A phenylalanine sits on one helix of the target, its flat, oily ring flanked by a lysine about one turn before it and a glutamate about one turn after. The target is a cyclic nucleotide-binding domain-containing protein from Hyphomicrobiales, and the binders compared here were a series of nanobody variants. Every structure and outcome below came from prediction, and none was measured.

The target sequence: MDFRQLARGLGTVINYAAGDVVFREGDEPAHAYIVLTGRIEVSSRGKLIEEVSEGRAFGIVSLIDRKPRSATAKAIAPSEIALVDAKQFRFMVETTPNFIWYVLSEVVDRLRATNSAL

The starting nanobody: QVQLVESGGGLVQAGGSLRLSCAASGSTSNIVYMGWYRQAPGKQRELVAAINPPGKTLLGDFVKGRFTISRGNAKNTVYLQMNSLSVEDTAVYYCAAIIGGPGHTSNLYWGQGTQVTVSS

In silico complex, binder last:
């Protein structure tokens, strides 16, 4: 499932240089993020958790539960990212077939990754 | 193979109103949504309003009840009614559509834009 064009249309596109931090552990959540081009590294307490490639998303869970970020996200290559706020995210879920399954898949993957890290 | 044609832009005094129209033609059977975006000089393009085929809408925060998006009788036409305009609404307004394609793909299409200028 590829939601990059949807996110580009409804959200705000921001360019990050390699090394730029998108958000830090403990930050208040404001957006979910979809990688249009480039690559993002997600880490916690100095350990790599995942790398997020084109077409994938990060920061979804905190937008849903409204808890502070549990990890730091950093661009590790020049990256074009679509930022999606809570209203835009809700519109995507309500209007776009299969977007809820994409969100569920990301949540399930995170749950399994968390269990593996215990 | 999808074309979006905007109309209705122009010059208007602050406090005034304009109605923008957009018609989509071509391969339009799988519209996910249509909408309006604007871009002022030196600023990023931002969502003004979007509407899906059943009629659910999304409005940008700056709209604050001043603008209304609607569909025409044909599902391929959308309107933006803009009321209580201020100079901060001066921008090029673009019609856009997300249309579903083969293999769970979707494509974003843009019109060429229509200028809205609000004078004080």

Residues are numbered sequentially along each chain, not by an antibody scheme. Each step made one or two substitutions in the running best and was judged against it. The starting nanobody, which held that role first, could not be placed on the target with confidence.

## Step 1: Gly55Asp and Leu58Gly

Both substitutions fell in the nanobody's CDR2, where neither original residue had reliable contacts. Together they were predicted to impair binding. The variant's placement was also uncertain, so contacts offered no explanation. Losing a flexible glycine or a hydrophobic leucine could each have been costly.

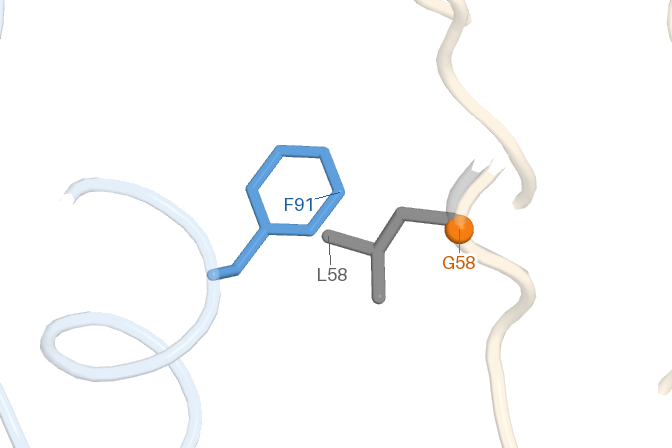
Leu58Gly near target Phe91, with the old binder laid onto the new pose, the old side chain in gray, the new residue in orange and the target in blue. The close-ups each come from a single predicted structure, whose polar contacts are dashed; some don't hold up in repeat predictions, and the text doesn't count them.

## Step 2: Asn52Gln and Leu58Val

This step lengthened one CDR2 side chain and shortened another, neither with known partners on the target. The pair was computed to be unfavorable. No trustworthy complex emerged, and although both substitutions kept their chemical class, their effects could not be separated.

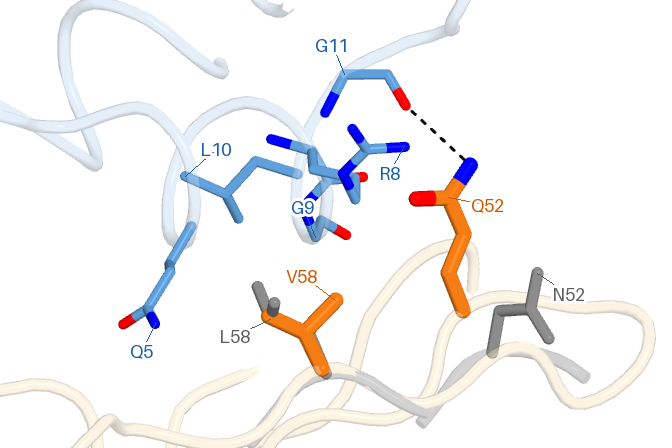
Leu58Val and Asn52Gln with target Gln5, Arg8 and Leu10, the old binder laid onto the new pose.

## Step 3: Leu58Trp

Binder Leu58, its contacts still undefined, was replaced on its own by tryptophan. By the model, the variant was less likely to bind. The large, rigid ring may have been harder to accommodate than leucine, though there was no dependable pose to confirm it.

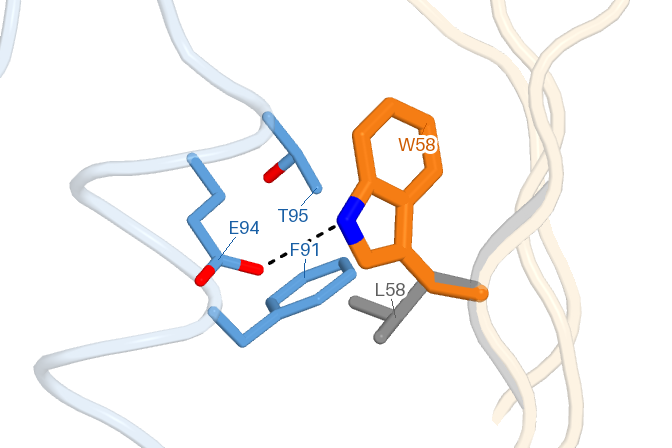
Leu58Trp with target Phe91, Glu94 and Thr95, the old binder laid onto the new pose.

## Step 4: Leu58Ile

The same leucine next became its isomer, isoleucine. Predicted binding was about unchanged, and the starting design remained the running best. The placement stayed unresolved, but the tie suggested that a shifted branch was tolerable when size and hydrophobicity were preserved.

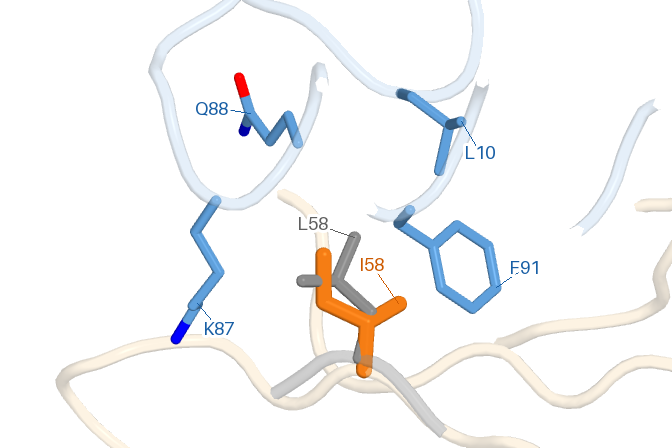
Leu58Ile with target Leu10, Lys87, Gln88 and Phe91.

## Step 5: Leu58Thr and Ser106Arg

A small polar threonine in CDR2 came with a long, positive arginine in CDR3, replacing residues with no assignable contacts. The combination was expected to hurt. With the nanobody still not settled on the target, neither substitution could be singled out.

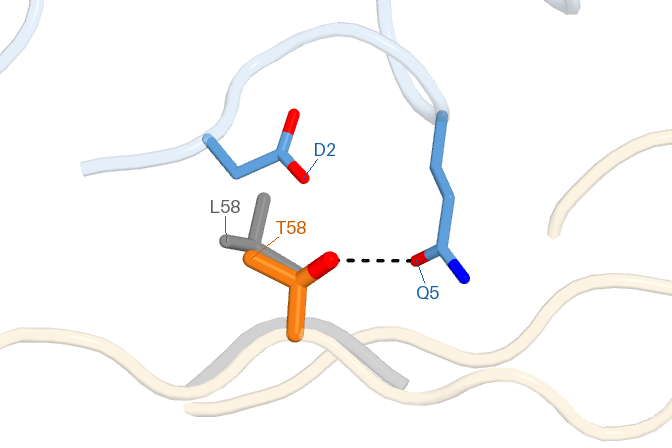
Leu58Thr with target Asp2 and Gln5, the old binder laid onto the new pose.

## Step 6: Leu58Asp

Here binder Leu58, still without defined partners, gave way to a short, negatively charged side chain. This was expected to reduce affinity. The structure was too uncertain to say why, but a position that prefers a hydrophobic group would suit aspartate poorly, since taking a charge out of water is costly.

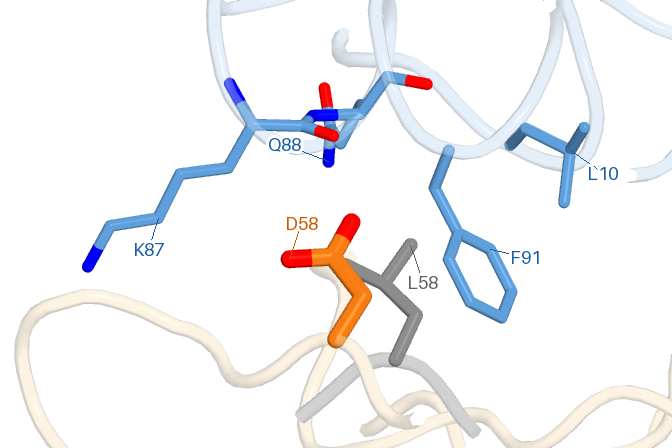
Leu58Asp with target Leu10, Lys87, Gln88 and Phe91.

## Step 7: Leu58Thr and Leu59Pro

Two adjacent CDR2 leucines, neither reliably located against the target, were replaced together. The result was computed to be unfavorable, and again gave no usable contacts. Proline restricts the backbone and removes its amide hydrogen, which may have compounded the loss of two hydrophobic side chains.

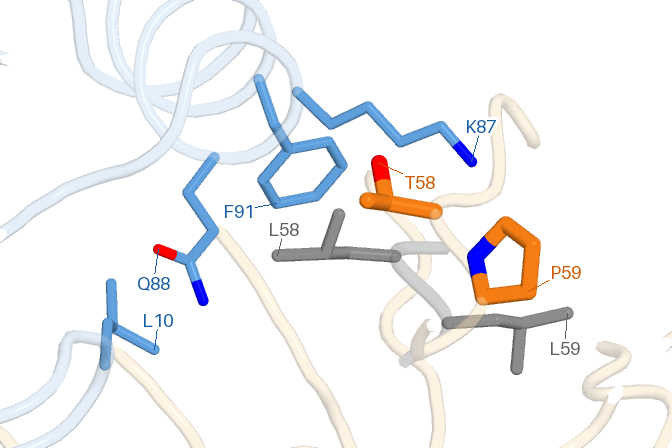
Leu58Thr and Leu59Pro with target Leu10, Lys87, Gln88 and Phe91.

## Step 8: Asn52Asp and Leu58Trp

Tryptophan returned at binder position 58, now with an acid in place of the Asn52 amide; the old residues' contacts remained unknown. The pair was predicted to impair binding. No clear pose appeared, and the aspartate evidently did not rescue a tryptophan already disfavored on its own.

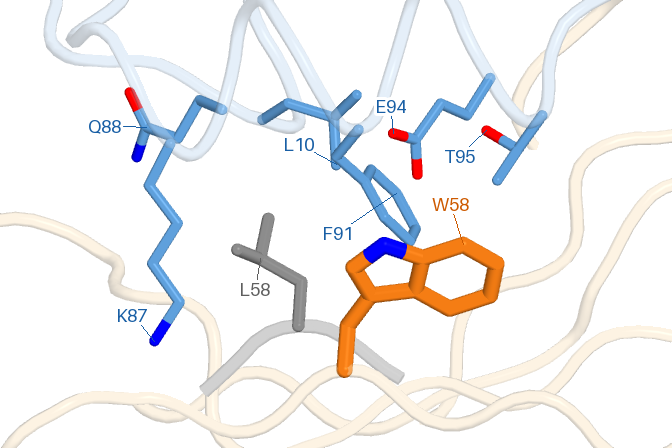
Leu58Trp with target Leu10, Lys87, Gln88, Phe91, Glu94 and Thr95.

## Step 9: Pro54Arg and Lys56Leu

Still on the starting design, two more CDR2 residues without established contacts changed: a rigid proline became arginine, and a charged lysine became leucine. This was predicted to improve binding greatly, and the variant became the running best.

The nanobody now had an interpretable pose. Its Leu56 rested against target Phe91 and Glu94, while Arg54 only grazed Glu94. Leucine plausibly made a better neighbor for the aromatic ring than lysine, and removing proline may have let the loop adjust. Because the substitutions arrived together, they shared the credit.

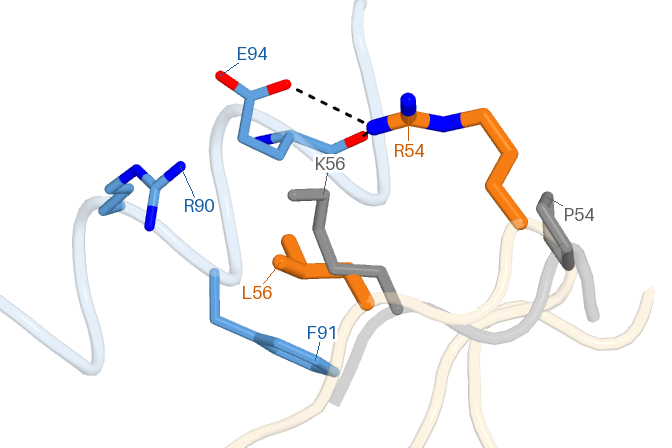
Lys56Leu and Pro54Arg with target Arg90, Phe91 and Glu94.

## Step 10: Leu59Phe and His104Tyr

Binder Leu59 made a backbone hydrogen bond to target Lys87, and His104 in CDR3 lay against target Asn98 and hydrogen-bonded to it. Replacing both was computed to be roughly neutral, so neither substitution was kept. Phe59 retained the backbone bond, which needs no particular side chain. Tyr104 merely brushed target Met1 and Asn98, hinting that the histidine's bond was dispensable.

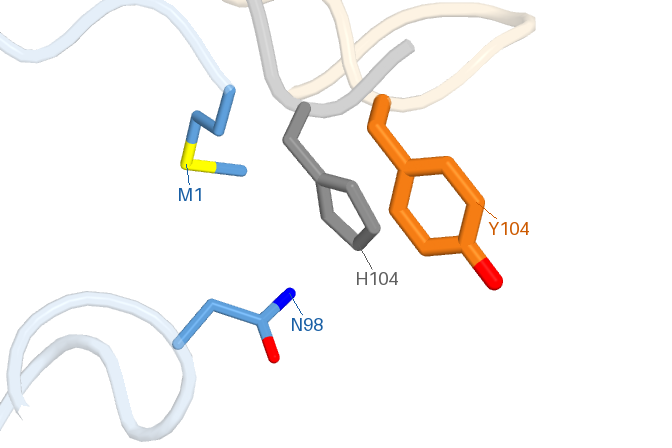
His104Tyr with target Met1 and Asn98.

## Step 11: Tyr33Thr

In CDR1, Tyr33 lay against target Leu6, Leu10 and Phe91, spanning two helices. With threonine there, the nanobody was far less likely to bind, by the model, and the running best stood. The variant could no longer be placed reliably. Threonine was probably too short to cover the hydrophobic patch that the ring had occupied.

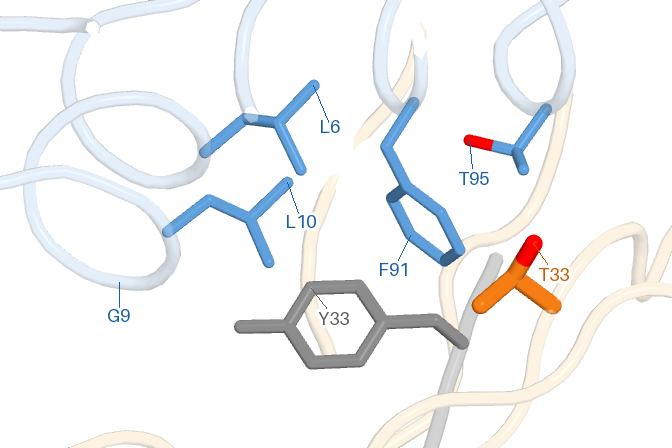
Tyr33Thr with target Leu6, Gly9, Leu10, Phe91 and Thr95.

## Step 12: Leu56Ile and Leu59Tyr

Before this step, binder Leu56 contacted target Phe91 and Glu94, and Leu59 held its backbone bond to Lys87. The two substitutions were expected to leave affinity much the same and were not carried forward. Ile56 kept the contact with Glu94 but not Phe91, and Tyr59 preserved the bond. Both positions appeared to have some latitude, unless opposing effects canceled.

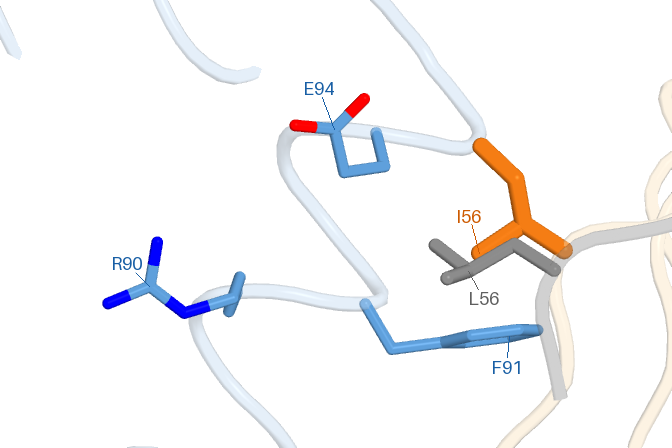
Leu56Ile with target Arg90, Phe91 and Glu94.

## Step 13: Ala50Trp and Leu59Trp

Tryptophans replaced CDR2's Ala50, which sat against target Phe91, and Leu59, the backbone partner of target Lys87. The pair was computed to be strongly unfavorable, and the well-defined pose disappeared. Since position 59 had accepted other aromatic residues, crowding between Trp50 and Phe91 seemed the likelier cause, although neither substitution was tested alone.

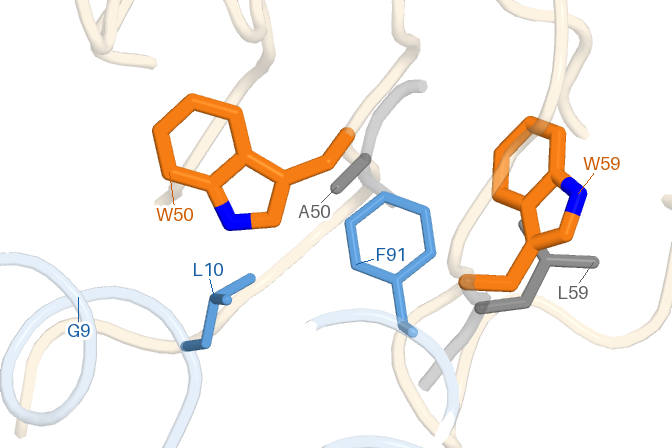
Ala50Trp and Leu59Trp with target Gly9, Leu10 and Phe91.

## Step 14: His104Gly and Ser106Tyr

This step removed one CDR3 ring and added another. His104 had been hydrogen-bonded to target Asn98, while Ser106 only skimmed target Gln5 and Leu6. The exchange was expected to enhance affinity, and both substitutions joined the running best.

Tyr106 settled against target Phe3 and Thr96, and Gly104 made glancing contact with target Met1 and Asp2. The tyrosine probably covered surface that serine could not reach, while glycine may have helped the loop bend. Their separate contributions remained unknown.

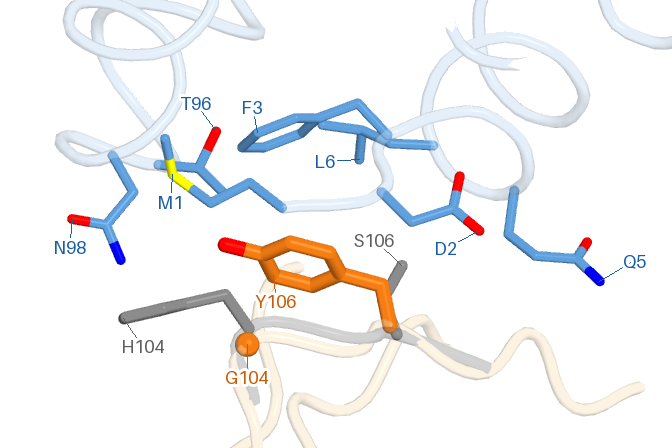
Ser106Tyr and His104Gly with target Met1, Asp2, Phe3, Gln5, Leu6, Thr96 and Asn98.

## Step 15: Val32Asn

Val32 in CDR1 leaned on target Thr96. Swapping it for asparagine made little difference to predicted binding, so valine stayed. Asn32 hydrogen-bonded to the same threonine, whose mixed polar and nonpolar character may explain why either kind of contact served.

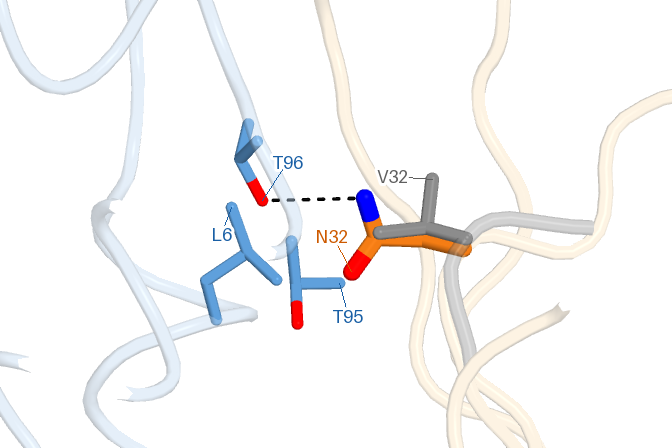
Val32Asn with target Leu6, Thr95 and Thr96.

## Step 16: Leu58Gln

In the running best, binder Leu58 nestled among target Lys87, Gln88 and Phe91. Glutamine in its place was expected to hurt and was not retained. It touched the same residues, and binder Arg54 gained a salt bridge to target Glu94, but the backbone bond from Leu59 to Lys87 was lost. A polar amide probably suited this spot beside Phe91 less well, consistent with the earlier results for aspartate and isoleucine.

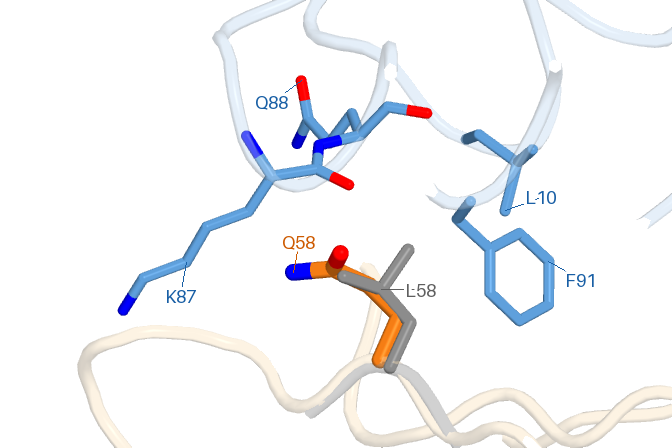
Leu58Gln with target Leu10, Lys87, Gln88 and Phe91.

## Step 17: Leu108Phe

Leu108 in CDR3 only just reached target Gln5 and Gly9. Phenylalanine there was computed to be favorable, giving a new running best. Its ring made fuller contact with both residues, perhaps because glycine leaves an open patch of helix where a flat group can lie.

Other contacts shifted too. Binder Tyr33 gained target Thr95, Leu47 met target Leu10, and Arg54 formed a salt bridge with Glu94, while binder Tyr33 and Ile98 both lost their packing against target Leu6. Some of the benefit may therefore have come from the wider adjustment.

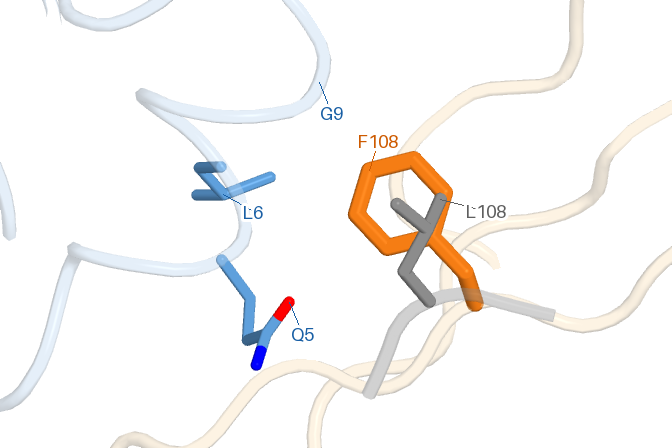
Leu108Phe with target Gln5, Leu6 and Gly9.

## What the predictions favor

The best design overall came from step 17 and carried Pro54Arg, Lys56Leu, His104Gly, Ser106Tyr and Leu108Phe. By the model, it was far more likely to bind than the start, although its interface was predicted with only moderate confidence.

Its sequence: QVQLVESGGGLVQAGGSLRLSCAASGSTSNIVYMGWYRQAPGKQRELVAAINPRGLTLLGDFVKGRFTISRGNAKNTVYLQMNSLSVEDTAVYYCAAIIGGPGGTYNFYWGQGTQVTVSS

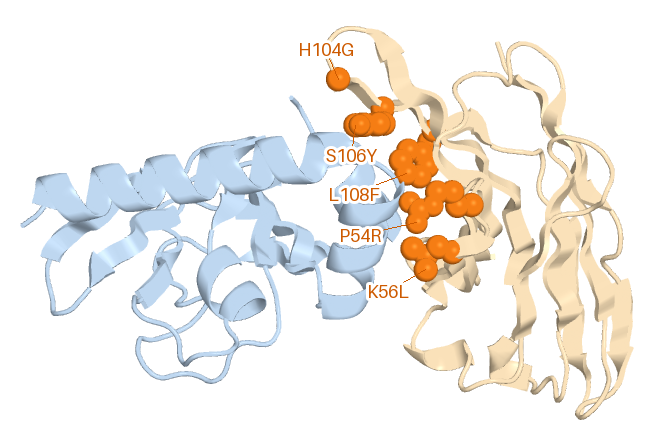
The whole final complex, with the target in pale blue, the binder in pale orange and the side chains that differ from the start as orange spheres.

Above all, the predictions favored a close, largely hydrophobic collar around target Phe91. The binder built it from an aromatic Tyr33, a small Ala50 and medium aliphatic side chains at 56 and 58, with Asn52 also touching the ring and hydrogen-bonding to target Thr95. They also favored aromatic cover for the target's N-terminal stretch: binder Tyr106 against Phe3 and Leu6 as well as nearby Thr96, and Phe108 against Gln5 and Gly9. From the framework, Tyr37 hydrogen-bonded to the backbone of target Gly9, and Leu47 rested on Leu10.

Polar contacts bordered this core. Binder Arg54 paired with target Glu94, while the Leu59 backbone and Asp61 engaged target Lys87, though Asp61 also sat near the like charge of target Asp85. Binder positions 32, 59 and 104 accepted some variety.

The predictions argued against shrinking Tyr33, against polar, charged or very large residues at 58, and probably against bulk at 50. They favored a binder that fits snugly around Phe91, lays aromatic rings along the N-terminal segment, and meets Lys87 and Glu94 with opposite charges.